# Side-chain swaps in a minibinder against a bacterial deaminase-reductase domain protein

Target sequence: MKVILVGATTICGRISPAGYGSLLDRRRLEETRDNTGASIMGANTLRTENPEMRGTNGTLAPNRIRAIISRSGMLPVTGKKLFEHAPKPLVFTGEDSISALQERLKGKARVLSLPEGPHGLSLQAALDVFAGRGVESVLIEGGAHLNYTALAEGVVDEILLTIMPFVSGKHGSPAFADGLKNLGDPFLELELLSSEPVSTGELFLHYRIKKME

Starting minibinder, 65 residues: MRLSDDELAAALARQLMQTARRHGLSPEDAYRRLNGDFDQLRRQGKITFEIIDAAQEIYLREFDQ

Predicted structure:
């Protein structure tokens, strides 16, 4: 299972609202979806961005899994485009939320429970579900808490990062990854595989997670 | 007098916020604590899924401020 974490941040490392990336950045995301078997994102990203997780040319590939993870089951359903089109998305939640969420999402999504891990729901368990369905690569599409959990569990192989030519500076806005402690000792180290400055003023970065040796 | 859907959503949001503040919980952990109670009210016909969705929006907007 190859796990790719994708995100876009300001120069100050803050995740910005949807619509601030260029068409070129959007195309990069859509092509990455085309080349991966599943996407997973957190409930806050669903709430703020109302995504459909489409590939290039508006494609919803029938075999591609579109997934949401929400430990609490606190996710929006009304008016969310993700639930309006086939194939139905997959929603992961905790055991104490699954019955209510299955009832809410009847006919709109398949809901599965995951066990608790050290940082919330076990993301490895989510990846095992994808593997059992023949998925060989997974795209993690944020937000900050899911990114932190994925990195902390050691399941991420690569990071596709876009640095946008903006500065947020707003105290308390979500960072690329947010958690309670550092992800390494003291930091999780990355290897830069490529960098590409583009005409929009964005910088496209490709990192690999270094093995702890 | 019965509360409107908007008034019910606001009441649920206040309960969530009070629970979060009282126990020092994240927005998600406070929701997780109250989720069973909300589901029971829904099963009793006292609130709907649409009211719960509206309450979440109010709650998260106020928590973000």

The target is a bacterial bifunctional deaminase-reductase C-terminal domain-containing protein. The site includes its loop from Arg71 to Thr78 and the helical residues Arg47, Ala100, Glu103 and Arg104.

All structures and effects on binding here come from computer predictions, not measurements. Each design is made from, and compared with, the best so far, called the parent sequence. Swaps are always in the binder.

## R42W

Does the R42W design outperform the starting sequence at binding?

Prediction: No, it underperforms. With either arginine or tryptophan at this helix 2 position, the binder has no reliable placement, so contacts cannot explain the decline.

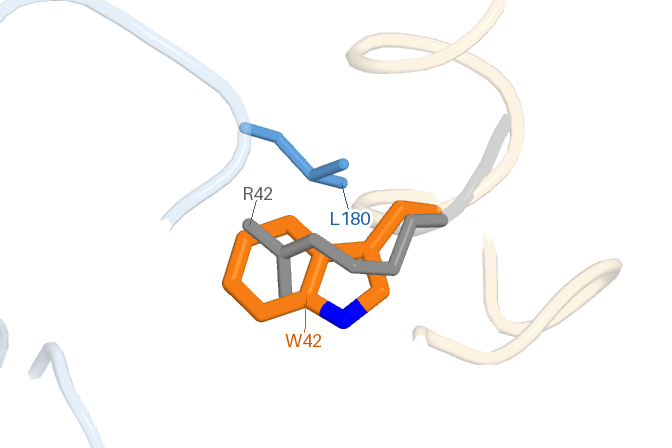
R42W near target Leu180, with the old binder laid onto the new pose, the old side chain gray, the new one orange and the target residue blue. These views use one predicted model apiece and draw its polar contacts as dashes; only those that persist from model to model count as bonds in the text.

## N35R/R43P

Is binding better after N35R/R43P, or not?

Prediction: It is worse, and the starting sequence stays. Neither version docks convincingly. Proline may disturb helix 2, where both swaps sit, but their effects cannot be separated.

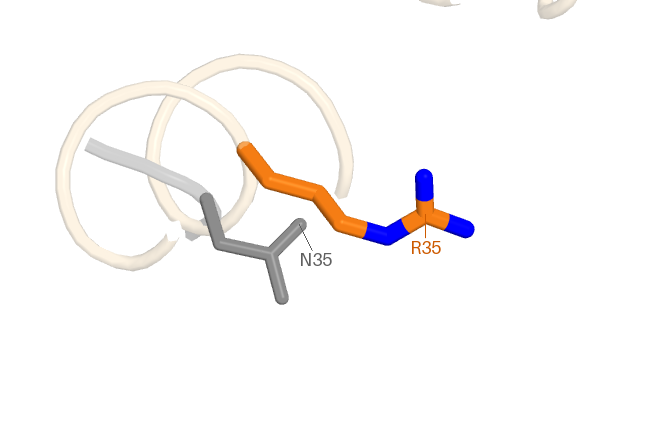
N35R, with the old binder laid onto the new pose and no target residue close enough to draw.

## F49D

Does the F49D design bind the target less well than the parent sequence?

Prediction: No, it binds far better and becomes the parent sequence. With Phe49 in helix 3, the binder has no settled position. Asp49 rests against target Val77 and Arg104, making a salt bridge and a backbone hydrogen bond with the arginine. Pairing these opposite charges plausibly anchors the helix.

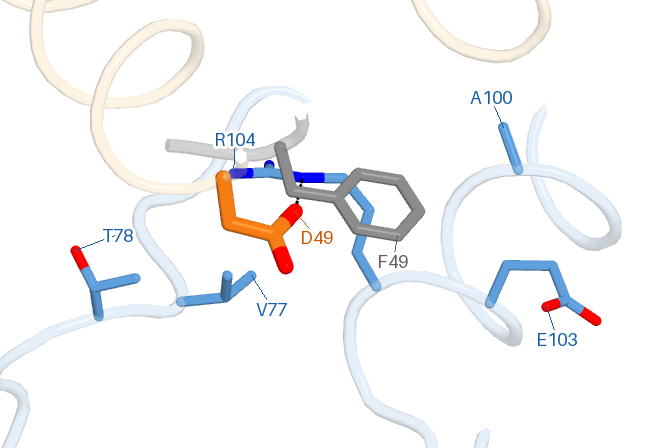
F49D among target Val77, Thr78, Ala100, Glu103 and Arg104.

## Y31W/R42W

Does binding get worse or better with Y31W/R42W?

Prediction: Far worse, most likely. In the parent sequence, which stays, Tyr31 of helix 2 lies against target Gly73 and Met74, and binder Arg42 against target Arg104. With two tryptophans, the binder loses its defined placement. R42W is a suspect, since it also does harm alone.

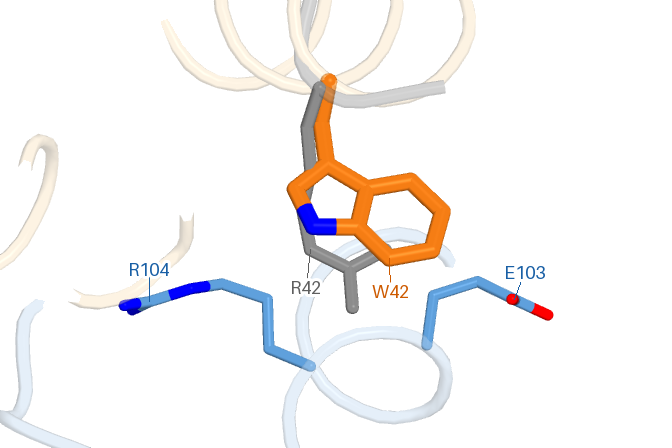
R42W beside target Glu103 and Arg104, with the variant laid onto the earlier pose.

## R42K/D53S

What is the expected binding outcome of R42K/D53S?

Prediction: Likely greatly impaired, so neither swap is kept. Binder Asp53, in helix 3, touches target Pro76, hydrogen-bonds to Thr78 and the backbone of Val77 and Thr78, and forms a salt bridge with Arg104. The new design has no dependable docking. Lysine preserves the charge at position 42, so the short, neutral serine seems the likelier cause.

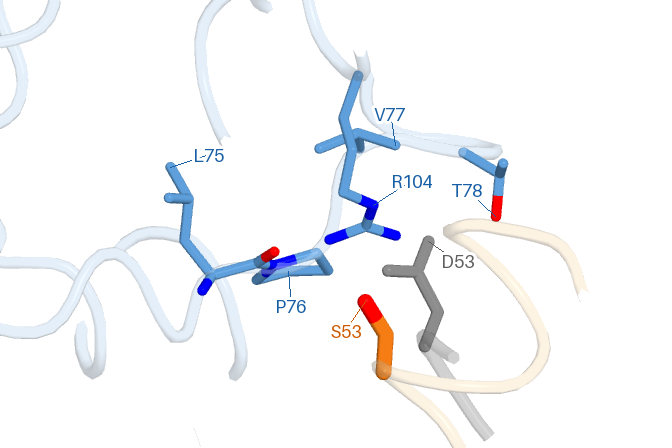
D53S by target Leu75 to Thr78 and Arg104, with the variant laid onto the earlier pose.

## Y31W/D39V

Would dropping Y31W/D39V mean missing a better binder?

Prediction: Yes, it binds better, and both helix 2 swaps carry forward. Trp31 keeps tyrosine's contacts with target Gly73 and Met74 and adds Ser72, hydrogen-bonding to its backbone. Where Asp39 meets only target Ala100, Val39 also reaches Glu103 and Arg104, and removes a negative charge near that glutamate.

Either swap may supply the gain. It comes although binder Asp49 loses its backbone hydrogen bond and binder Glu57 leaves target Arg47.

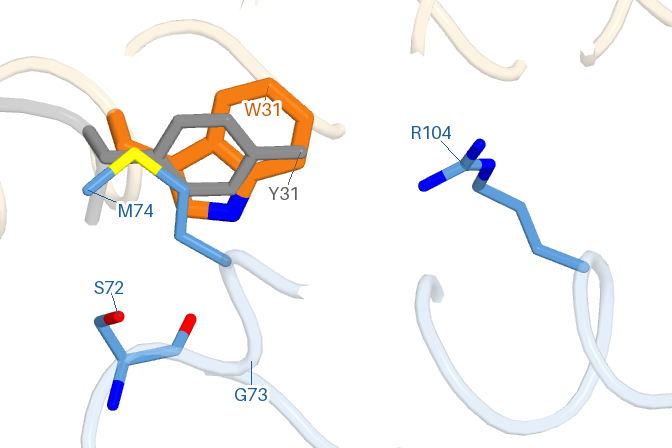
Y31W with target Ser72, Gly73, Met74 and Arg104.

## P27A/N35L

Does the P27A/N35L design outperform the parent sequence at binding?

Prediction: No, they perform alike, and the parent sequence stays. In helix 2, Ala27 only grazes target Met74, as proline does, while Leu35 meets target Ala100 more fully than asparagine. Binder Trp31 shifts its hydrogen bond to the target's Gly73 backbone, and binder Arg42 leaves target Arg104. Gains and losses may cancel.

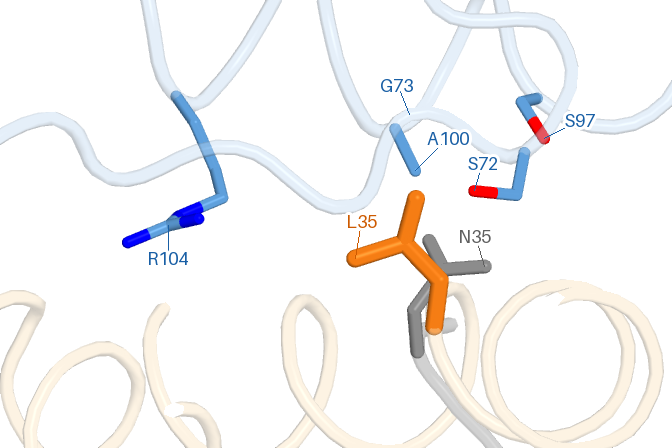
N35L with target Ser72, Gly73, Ser97, Ala100 and Arg104.

## N35L/R42W

Is binding better after N35L/R42W, or not?

Prediction: It is worse, and the pair is set aside. Leu35 touches target Ser97 and Ala100, Trp42 lies against target Glu103 and Arg104, and binder Asp49 gains a salt bridge to target Lys108. However, binder Trp31 loses its hydrogen bond and Val39 loses target Arg104. Since N35L is tolerated alongside P27A, the bulky tryptophan is probably responsible.

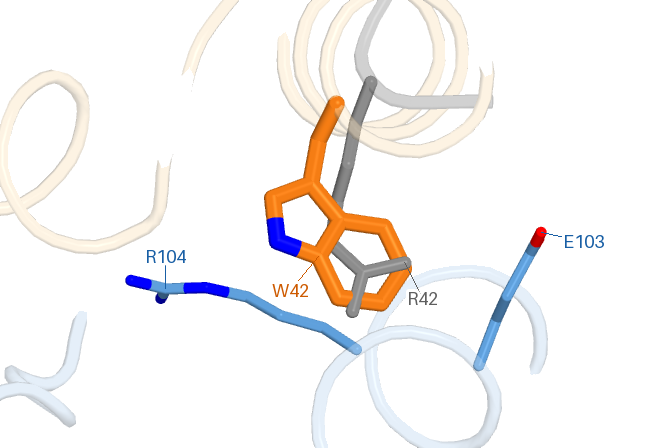
R42W beside target Glu103 and Arg104.

## W31M/Y59F

Does the W31M/Y59F design bind less well than the parent sequence?

Prediction: Yes, less well, so it is not kept. Met31 retains only target Met74, giving up Ser72 and Gly73. In helix 3, Tyr59 touches Met74, whereas Phe59 makes no lasting contact. New contacts from binder Asn35 and Phe38 to this target loop apparently fail to compensate.

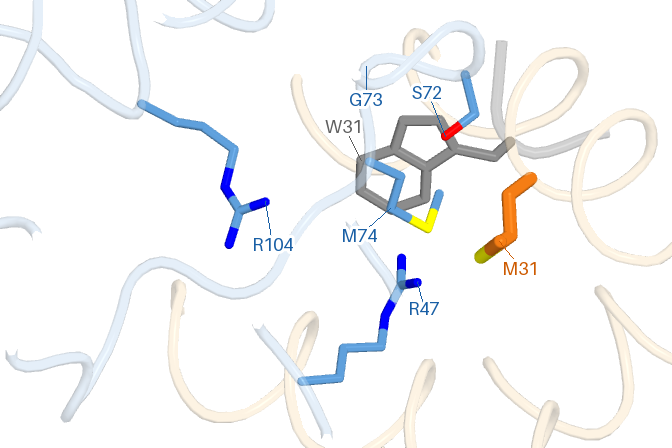
W31M with target Arg47, Ser72, Gly73, Met74 and Arg104.

## P27A/Q56F

Does binding get worse or better with P27A/Q56F?

Prediction: Better, most likely, and both swaps join the parent sequence. In helix 3, Gln56 hydrogen-bonds to target Arg47 and the Leu75 backbone. Phe56 gives up those bonds but still covers target Met74 and Leu75, a nonpolar patch that may prefer a nonpolar partner. Ala27 hardly reaches Met74, making Phe56 the likelier contributor, though it is not tested alone. Elsewhere, binder Asn35 settles against target Ala100, and binder Trp31 leaves target Gly73.

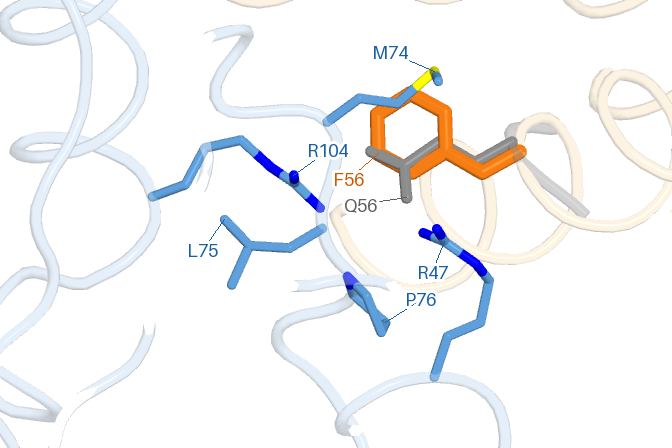
Q56F with target Arg47, Met74, Leu75, Pro76 and Arg104.

## R42E/E50R

What is the expected binding outcome of R42E/E50R?

Prediction: Likely severely impaired, so the parent sequence stands. There, binder Arg42 forms a salt bridge with target Glu103 while lying against Arg104, and Glu50 of helix 3 touches target Thr78. Reversing both charges leaves no credible placement. Glu42 may repel Glu103, but either swap could be responsible.

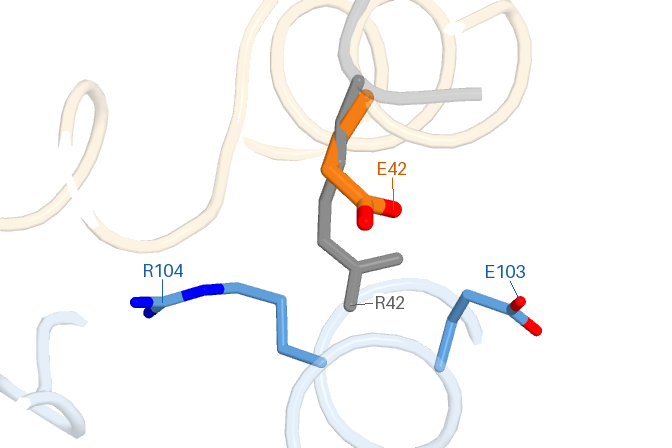
R42E beside target Glu103 and Arg104.

## V39E

Would dropping V39E mean missing a better binder?

Prediction: No, binding declines, so valine stays. Glu39 still touches target Ala100 and Glu103 but loses Arg104, and brings its negative charge close to Glu103. Binder Arg42 and Arg43 both lose their salt bridges to that glutamate, suggesting that an acid here upsets the neighbouring charge pairs.

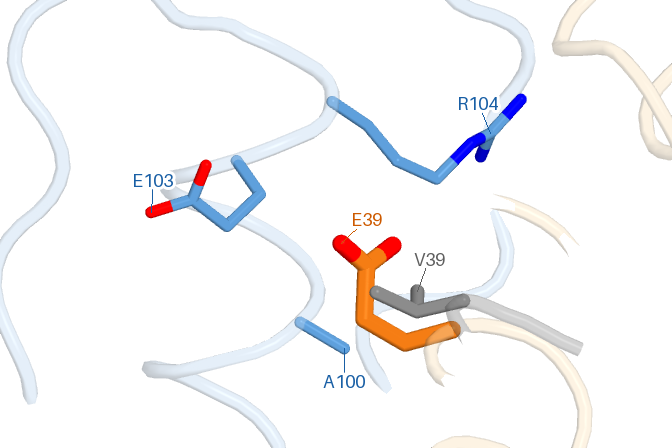
V39E with target Ala100, Glu103 and Arg104.

## W31Y/Q44E

Does the W31Y/Q44E design outperform the parent sequence at binding?

Prediction: No, they perform alike, and neither swap is adopted. Tyr31 lacks tryptophan's hydrogen bond but covers target Ser72, Gly73 and Met74. Position 44 in helix 2 has no consistent target contact either way, and binder Arg42 loses its salt bridge. An aromatic ring at position 31 may matter more than the hydrogen bond.

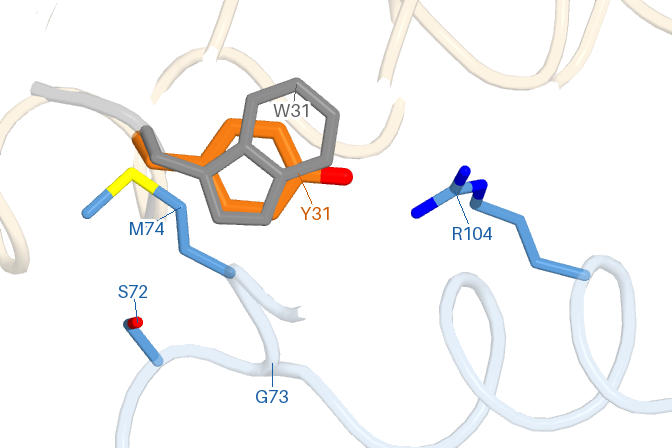
W31Y with target Ser72, Gly73, Met74 and Arg104.

## F56M

Is binding better after F56M, or not?

Prediction: It is about unchanged, so phenylalanine stays. Met56 keeps target Met74 and Leu75 and adds Pro76, while binder Trp31 loses its hydrogen bond and Asn35 leaves target Ala100. A flexible nonpolar side chain seems to serve as well as a ring here.

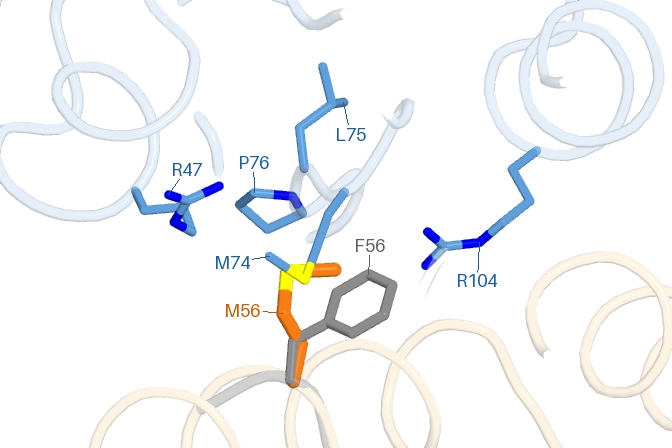
F56M with target Arg47, Met74, Leu75, Pro76 and Arg104.

## E28Q/R43P

Does the E28Q/R43P design bind less well than the parent sequence?

Prediction: Yes, far less well, and it is discarded. Before these helix 2 swaps, Glu28 touches target Ser72 and Met74, and Arg43 forms a salt bridge with target Glu103. Afterwards the binder cannot be reliably placed. Proline removes a charge and may distort the helix, but neither design containing it isolates its effect.

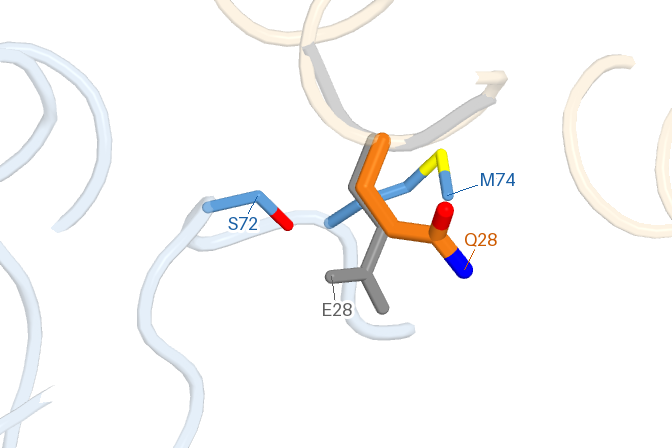
E28Q by target Ser72 and Met74, with the variant laid onto the earlier pose.

## D53Y/L60E

Does binding get worse or better with D53Y/L60E?

Prediction: Far worse, most likely, so the parent sequence stays. The docking becomes uncertain. Tyrosine probably cannot reproduce the compact polar network of Asp53. Further along helix 3, glutamate puts a charge where Leu60 rests against target Arg47 and Met74. Either change could do the damage.

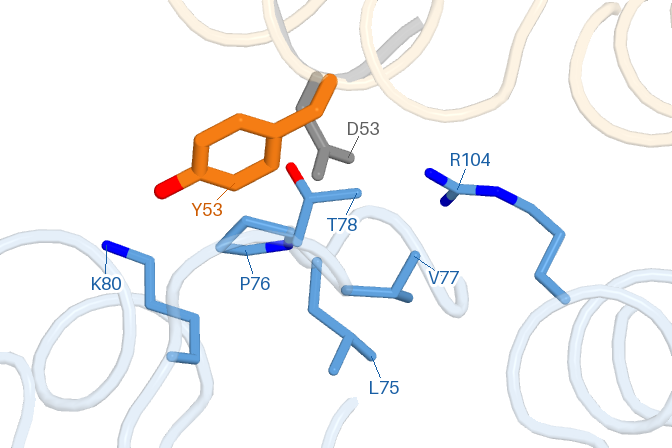
D53Y by target Leu75 to Thr78, Lys80 and Arg104, with the variant laid onto the earlier pose.

## P27A/Y31W/D39V/F49D/Q56F

The best design overall carries these five swaps. It has a confidently modelled interface and is predicted to bind far better than the start.

Final sequence: MRLSDDELAAALARQLMQTARRHGLSAEDAWRRLNGDFVQLRRQGKITDEIIDAAFEIYLREFDQ

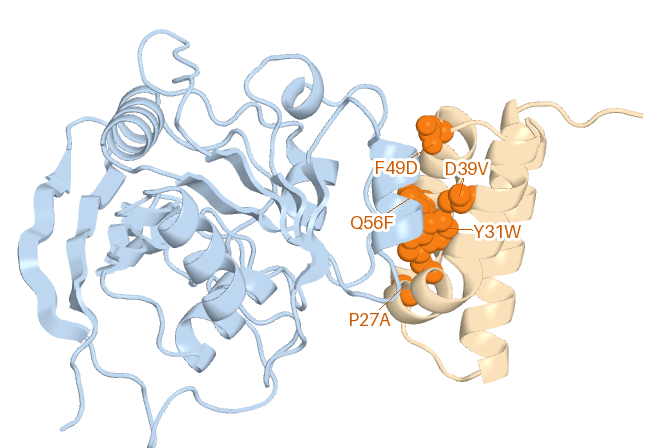
The whole final complex, with the target pale blue, the binder pale orange and side chains that differ from the start as orange spheres.

## What does this target want from a binder?

The predictions favor aspartates at binder positions 49 and 53, both paired with target Arg104, with Asp53 also holding the backbone of target Val77 and Thr78. Asp49 has the clearest support, since that swap alone brings a large predicted gain.

Around target Met74, they favor an aromatic residue at binder position 31 and a sizeable nonpolar one, phenylalanine or methionine, at 56, with Tyr59 and Leu60 retained. Against the target helix bearing Ala100 and Glu103, they favor a small nonpolar Val39 beside arginines at 42 and 43.

They argue against glutamate at 39 and tryptophan at 42. On the weaker evidence of paired swaps, they also discourage proline at 43, replacing Asp53, and reversing the charges at 42 and 50.